# Fitting a minibinder to a TetR family protein

A glutamate sits at the start of a target helix, where it offers a partner both a negative charge and an exposed backbone. The target is a bacterial regulatory protein of the TetR family, from Alphaproteobacteria, and the binder has 94 residues. All structures and outcomes here are computed predictions, and real binding may differ.

Target sequence: MTATAYDIATSRPDAAPEFSPRQQVVLQHALTLLVEGGEKALTTAGLARTASCSKESLYKWFGDRDGLLAAVVAFQASQVQFPSEAGATADAATFRAHVTAFVEALLGVLFSETSLALNRLSIGQSNTNSNRLGQLLLVRGKHMISARARAMLDSGRRHGLLKFDESEDAYQVLYGLAIRDVHIRLLLGETAGPAEKDLKSQAEVAVDRFYRLFGA

Starting binder: GPSEEERERFRRRARLLREGMANAARSGRFSEEVLEAFKEMLRFFLEQLSPEERRLFLELLREVVERGGGSESDRALLRIIRELEEEDERRRRR

Co-folded model of the target and the binder:
Amino acid sequence: MTATAYDIATSRPDAAPEFSPRQQVVLQHALTLLVEGGEKALTTAGLARTASCSKESLYKWFGDRDGLLAAVVAFQASQVQFPSEAGATADAATFRAHVTAFVEALLGVLFSETSLALNRLSIGQSNTNSNRLGQLLLVRGKHMISARARAMLDSGRRHGLLKFDESEDAYQVLYGLAIRDVHIRLLLGETAGPAEKDLKSQAEVAVDRFYRLFGA
Amino acid sequence: GPSEEERERFRRRARLLREGMANAARSGRFSEEVLEAFKEMLRFFLEQLSPEERRLFLELLREVVERGGGSESDRALLRIIRELEEEDERRRRR
């Protein structure tokens, strides 16, 4: 079953979209156009011409230009594989490894060239008439990742592996420990050094610190 | 030949394409169908370039991928690049 931009736009934020192989390649190309030329460069006609597909297919899949932009953002956010929770089993070492894998995946998305470019583009547009890209990045990107993180953290609390009052607050702390000042430095154009490229090690340090605060 | 500005634009596109394939691999969306669709779209893009520009882009794309970590997606990309380079060479010899 192949999701459409309309289905994606109307689905719950914590649901992972499913794209056909053809849709994935077209959305990847659309993402490239967006990064290279901003929102103005992303048109249905231009995408049809450069992605070797019909305007009719694009309309059916993604709707109008606003729907296409929403699909592109959802596609980018969905490309990070986060560990899914197993049923009732809650081995402490396994759960901690899940949290670590989640943080590594989060850093991989946030520090990627594509995500940095989209964030820079949106920040540059924040004082204009419209910042639809910024709204979409917050709603479709942040909300989907946050929902997965909170579900994971709530599971840990239910099994007695973590302690905290509100999972949203705990996630905000984990997020801060993971990105520190590195994200803003990369957004400002600093090149990542070897330590900053070692995402697994950075995730491990962040999780160690998180457990000092919230471990049961 | 292509300007320094055009070279940098090609290099940036190459980096974005490599990142996209790496993302497909990490997200479990790395199938033969995706690879074939990607190759078809890339071939279409190359057909819009001059022979000199095609060679330059393929060279820059190869450079970007080879400087990567040698992941599964990087190896698949190198295979696609080789196929497209061979197609371009056959076109020149006719």

That glutamate is the target's Glu113. The binder's first helix lies against it and also reaches target Val35, Glu36 and Gln79. The second helix runs from target Pro21 and Val25 to Thr50 and Ser52. Each mutant is made from, and compared with, the parent, meaning the best design so far. Edited residues always belong to the binder.

## 1. E19D, E33H, Q48S

Glu19 rests against target Ser112 and hydrogen-bonds to the backbone of Glu113 and Thr114. Glu33 touches target Pro21, and Gln48 grazes Arg49. Predicted affinity falls sharply, and the mutant cannot be placed reliably on the target, so there are no contacts to single out a cause.

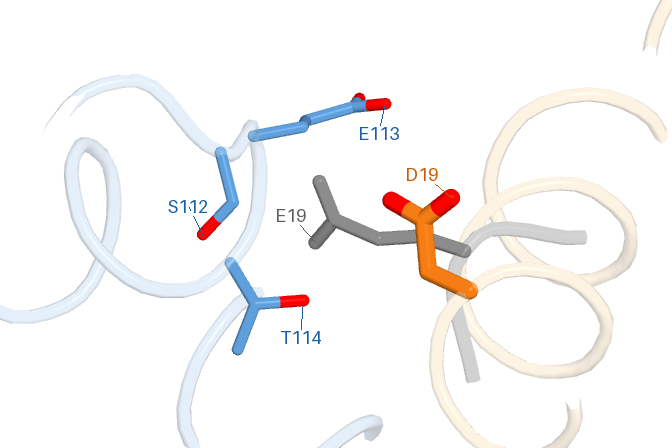
E19D beside target Ser112, Glu113 and Thr114, with the old side chain gray, the new one orange and target residues blue. The close-ups each come from a single predicted structure, whose polar contacts are dashed; the description keeps to bonds found in a majority of the models.

## 2. S27A

Ser27, in the first helix, lies against target Gln79. The mutant is a better predicted binder and becomes the parent. Ala27 keeps that contact, while binder Phe44 loses target Arg49. Alanine favors helices more than serine does, so the gain may come from a steadier helix.

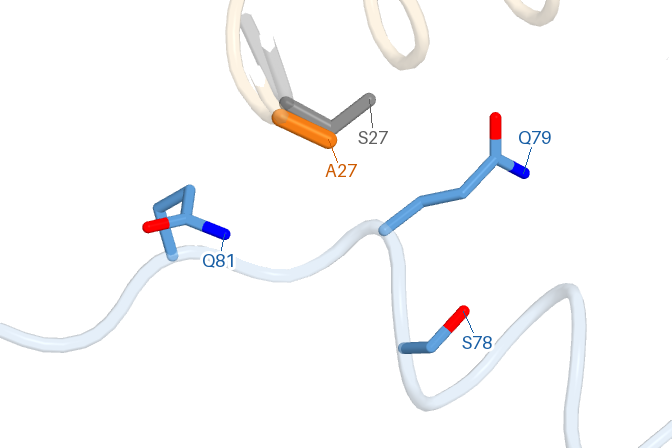
S27A with target Ser78, Gln79 and Gln81.

## 3. A37F

Ala37, in the second helix, sits on target Val25. The predicted effect is strongly negative. Phe37 reaches target Pro21 and Arg22 as well as Val25, but more contact need not mean a better fit. The ring probably crowds a place where the two helices approach closely.

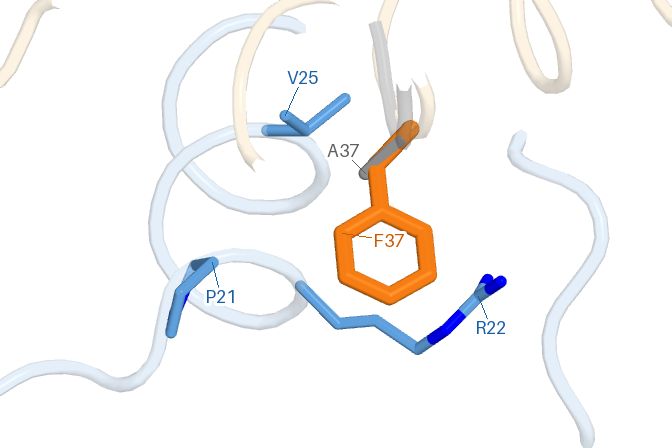
A37F with target Pro21, Arg22 and Val25.

## 4. V34Y

Val34, a turn earlier in the same helix, touches target Pro21. Predicted affinity rises, and the edit is kept. Tyr34 lies across target Gln24 and Val25, and binder Phe44 regains target Arg49. This position seems to have room for a ring, which can cover surface beyond valine's reach.

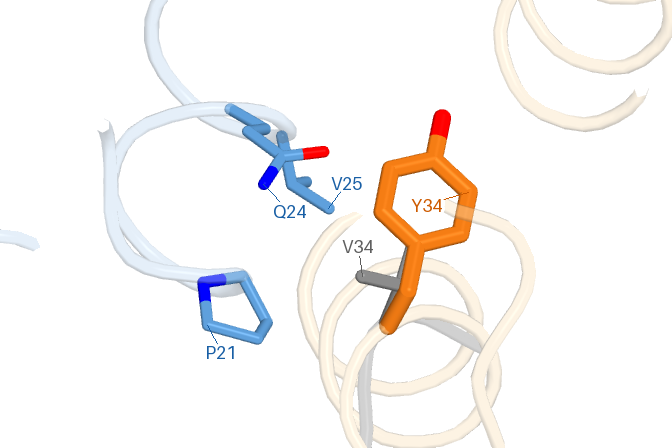
V34Y with target Pro21, Gln24 and Val25.

## 5. E59R

Glu59, in the third helix, has no lasting contact with the target. Predicted affinity is essentially unchanged, and the parent stays. Arg59 finds no partner either, though binder Phe44 slips off target Arg49. The charge reversal is probably too remote to matter.

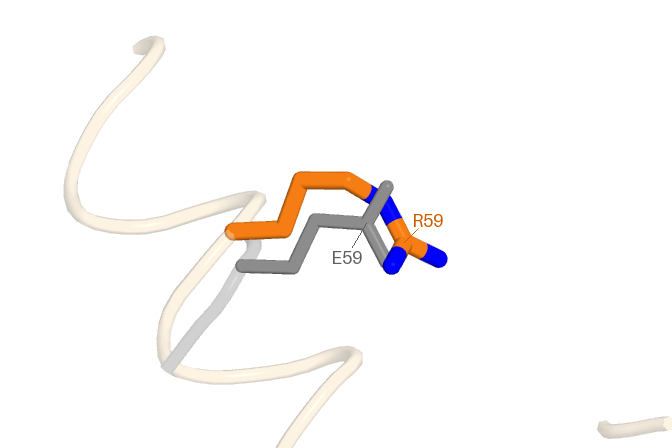
E59R, with no target residue near enough to draw.

## 6. R13H, A24T, Y34Q

Arg13 touches target Thr32 and forms a salt bridge with Glu36. Ala24 brushes target Gln79, and Tyr34 covers Gln24 and Val25. This is a far poorer predicted binder, with no dependable bound arrangement. Losing the positive charge or the ring could each be costly, but the effects cannot be separated.

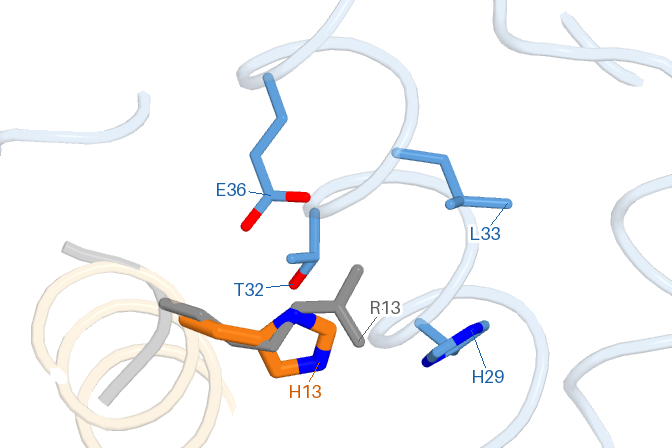
R13H with target His29, Thr32, Leu33 and Glu36.

## 7. A27K

Ala27 rests on target Gln79. With lysine there, predicted affinity falls. Lys27 keeps the contact and adds a hydrogen bond to the backbone of target Ser78. That bond may not repay the cost of restraining a long, charged side chain and stripping away some of its water.

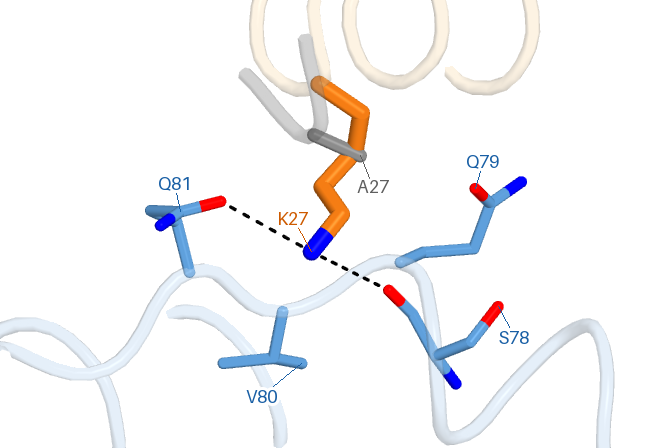
A27K with target Ser78, Gln79, Val80 and Gln81.

## 8. E19A, R29E, S31P

Glu19 hydrogen-bonds to target Glu113 and Thr114. In the binder's loop, Arg29 touches target Gln24 and bonds to Ser78, while Ser31 skims Pro21. The predicted effect is severely negative, and the binder's placement becomes uncertain. Alanine cannot make glutamate's side-chain bonds, although the reversed charge or a stiffer loop may also contribute.

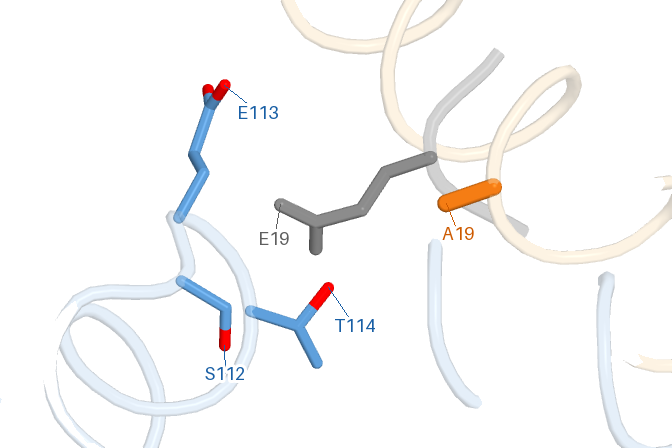
E19A with target Ser112, Glu113 and Thr114.

## 9. R13K, L16T, A27R

Arg13 pairs with target Glu36, Leu16 lies against Val35 and Glu113, and Ala27 meets Gln79. Predicted affinity drops steeply. Lys13 bonds to target Thr32 but lacks the salt bridge, Thr16 shifts to Gln28 and Thr32, and Arg27 touches Ser78 and Gln79. Binder Arg29 and Met41 also lose contacts, suggesting that the edits together unsettle the wider interface.

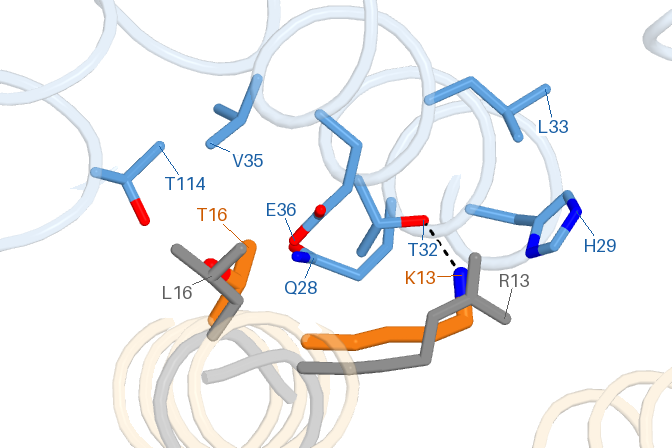
L16T and R13K with target residues including Gln28, Thr32, Val35 and Glu36.

## 10. A27Y, A37Y, F44T

Ala27 touches target Gln79, Ala37 touches Val25, and Phe44 spreads over Arg49, Thr50 and Ser52. The mutant is a poorer predicted binder. Tyr27 moves to target Ser78, Tyr37 adds Pro21 and Arg22, and Thr44 trades the ring's packing for a hydrogen bond to Ser52. Crowding at position 37 would agree with mutant 3, though any of the edits may contribute.

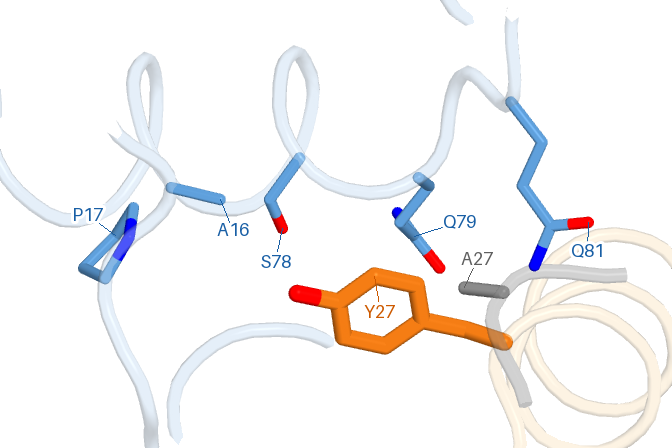
A27Y with target residues including Ser78, Gln79 and Gln81.

## 11. E19Q, R26W, F44V

Glu19 bonds to the target backbone at Glu113 and Thr114, Arg26 grazes Gln81, and Phe44 covers Arg49, Thr50 and Ser52. The predicted effect is negative. Gln19 holds no stable contact, Trp26 settles on target Gln81, and Val44 keeps Thr50 and Ser52. The free backbone NH groups at the start of a helix favor a negative partner, which may explain why neutral glutamine lets go.

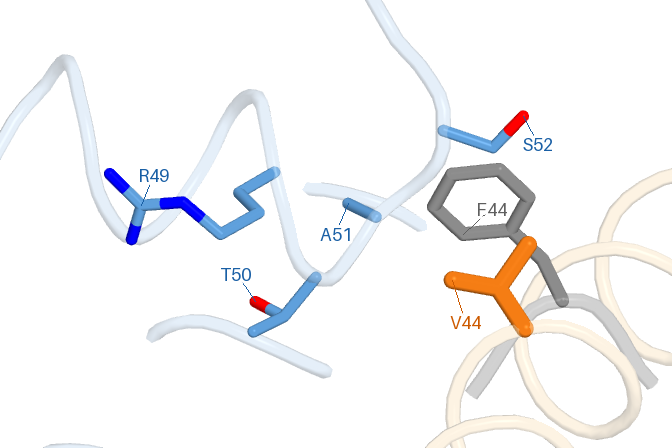
F44V with target Arg49, Thr50, Ala51 and Ser52.

## 12. L16D

Leu16 nestles against target Val35 and Glu113. This edit alone makes predicted affinity fall drastically, and no convincing complex emerges. The likely reason is that aspartate removes nonpolar packing and brings a negative charge near the target's Glu36 and Glu113.

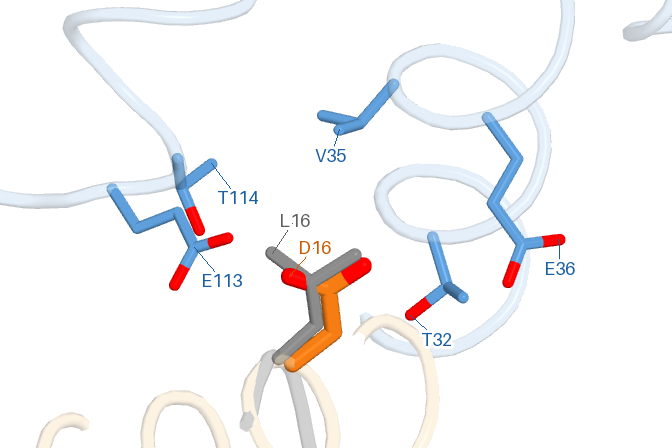
L16D laid onto the parent's pose, with target Thr32, Val35, Glu36, Glu113 and Thr114.

## 13. L16R, R26S, F44T

Leu16 contacts target Val35 and Glu113, Arg26 just reaches Gln81, and Phe44 lies over Arg49, Thr50 and Ser52. The result is a much poorer predicted binder. Arg16 keeps target Val35 and forms a salt bridge with Glu36, Ser26 makes only glancing contact, and Thr44 keeps Thr50 and Ser52. The new charge pair apparently cannot offset the other changes, which remove hydrophobic side chains from both helices.

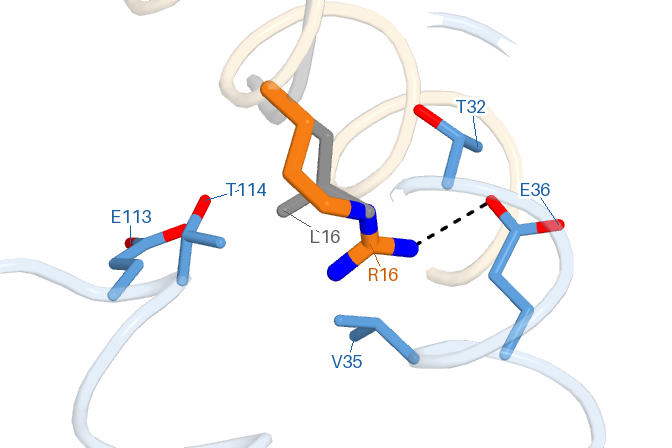
L16R with target Thr32, Val35, Glu36, Glu113 and Thr114.

## 14. R12L, E19D, Y34A

Arg12 lightly touches target Val35, Glu36, Glu113 and Ala117. Glu19 bonds to target Glu113 and Thr114, and Tyr34 covers Gln24 and Val25. Predicted affinity falls. Asp19 preserves glutamate's hydrogen bonds, Leu12 stays marginal, and Ala34 scarcely reaches the target. The missing ring is a plausible cause given mutant 4, but it is not isolated here.

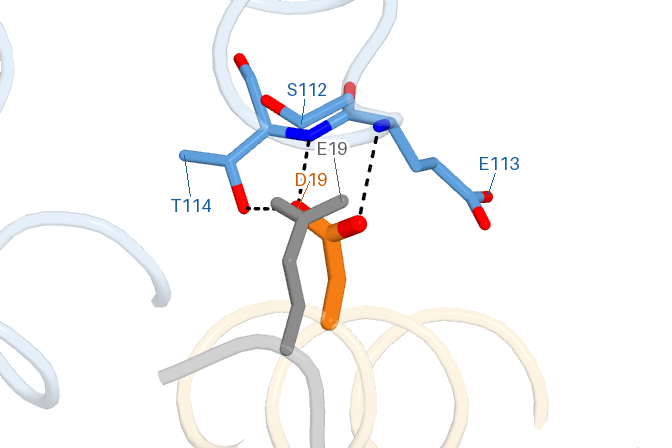
E19D with target Ser112, Glu113 and Thr114.

## 15. F30L, F38Y, F45W

Phe30, in the loop, and Phe45, in the second helix, make no consistent target contact, while Phe38 brushes target Val25. The predicted effect is positive, and all three edits pass into the parent. Trp45 now lies on target Thr50, whereas Leu30 and Tyr38 add no contacts. Binder Tyr34 gains target Pro21, while binder Ala27 and Phe44 lose target Gln79 and Arg49, respectively. The larger ring may extend the interface, but repacking within the binder could matter too.

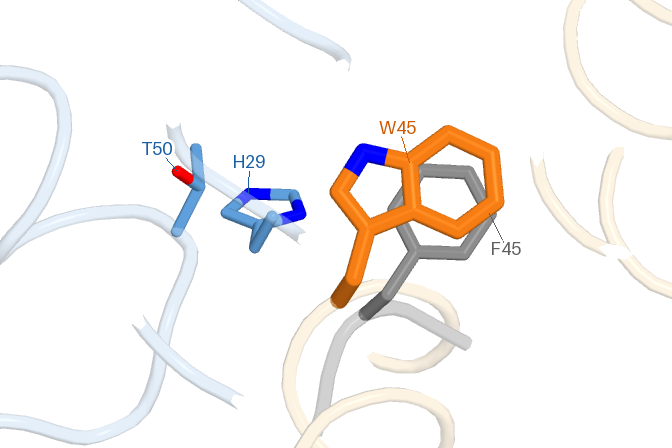
F45W with target His29 and Thr50.

## 16. L16I

In the new parent, Leu16 still touches target Val35 and Glu113. The predicted effect is neutral, so leucine stays. Ile16 rests on target Thr32 and Val35, and binder Arg29 moves its hydrogen bond from target Ser78 to Gln24. A nonpolar side chain of the same size seems to serve equally well.

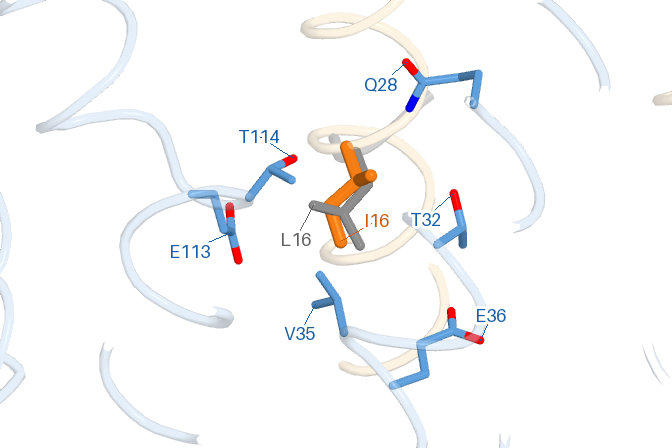
L16I with target residues including Thr32, Val35 and Glu113.

## 17. R29N

Arg29 leans on target Gln24 and hydrogen-bonds to Ser78. Predicted affinity holds about level, and the edit is not kept. Asn29 both touches and bonds to target Gln24, so one polar contact probably substitutes for another.

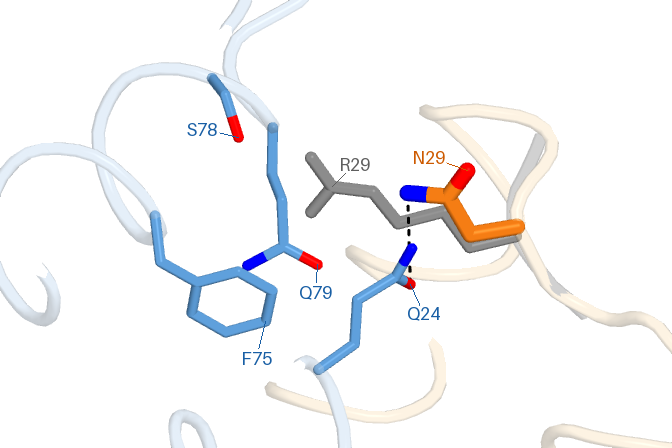
R29N with target Gln24, Phe75, Ser78 and Gln79.

## What the target wants

The best design is mutant 15, which carries S27A, F30L, V34Y, F38Y and F45W. It is a far better predicted binder than the start, and its interface is modelled with confidence.

Final binder: GPSEEERERFRRRARLLREGMANAARAGRLSEEYLEAYKEMLRFWLEQLSPEERRLFLELLREVVERGGGSESDRALLRIIRELEEEDERRRRR

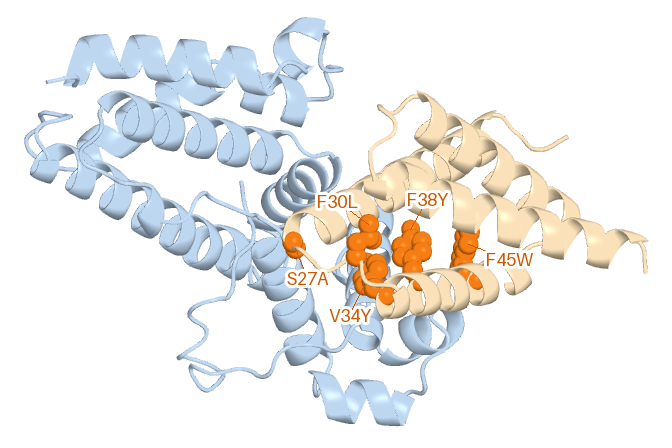
The final complex, with the target pale blue, the binder pale orange and side chains that differ from the start as orange spheres.

On the binder's first helix, the predictions favor leucine or isoleucine at 16, against target Val35, and an acidic side chain at 19, facing the backbone of target Glu113 and Thr114. Around them, binder Arg13 pairs with target Glu36, and binder Arg12 and Arg15 pair with target Glu113. Support for these charged positions is less direct, since none is edited alone.

On the second helix, the predictions favor tyrosine at 34 and a small alanine at 37, both over target Val25. Binder Met41, Phe44 and Trp45 continue this largely nonpolar face toward target Thr50, Ala51 and Ser52, though their individual contributions are untested. Elsewhere in the binder, alanine does best at 27, and 29 accepts arginine or asparagine.

The predictions argue against a negative charge at 16, a ring at 37 and long side chains at 27. At the latter two positions, larger residues reach more of the target and still lower predicted affinity.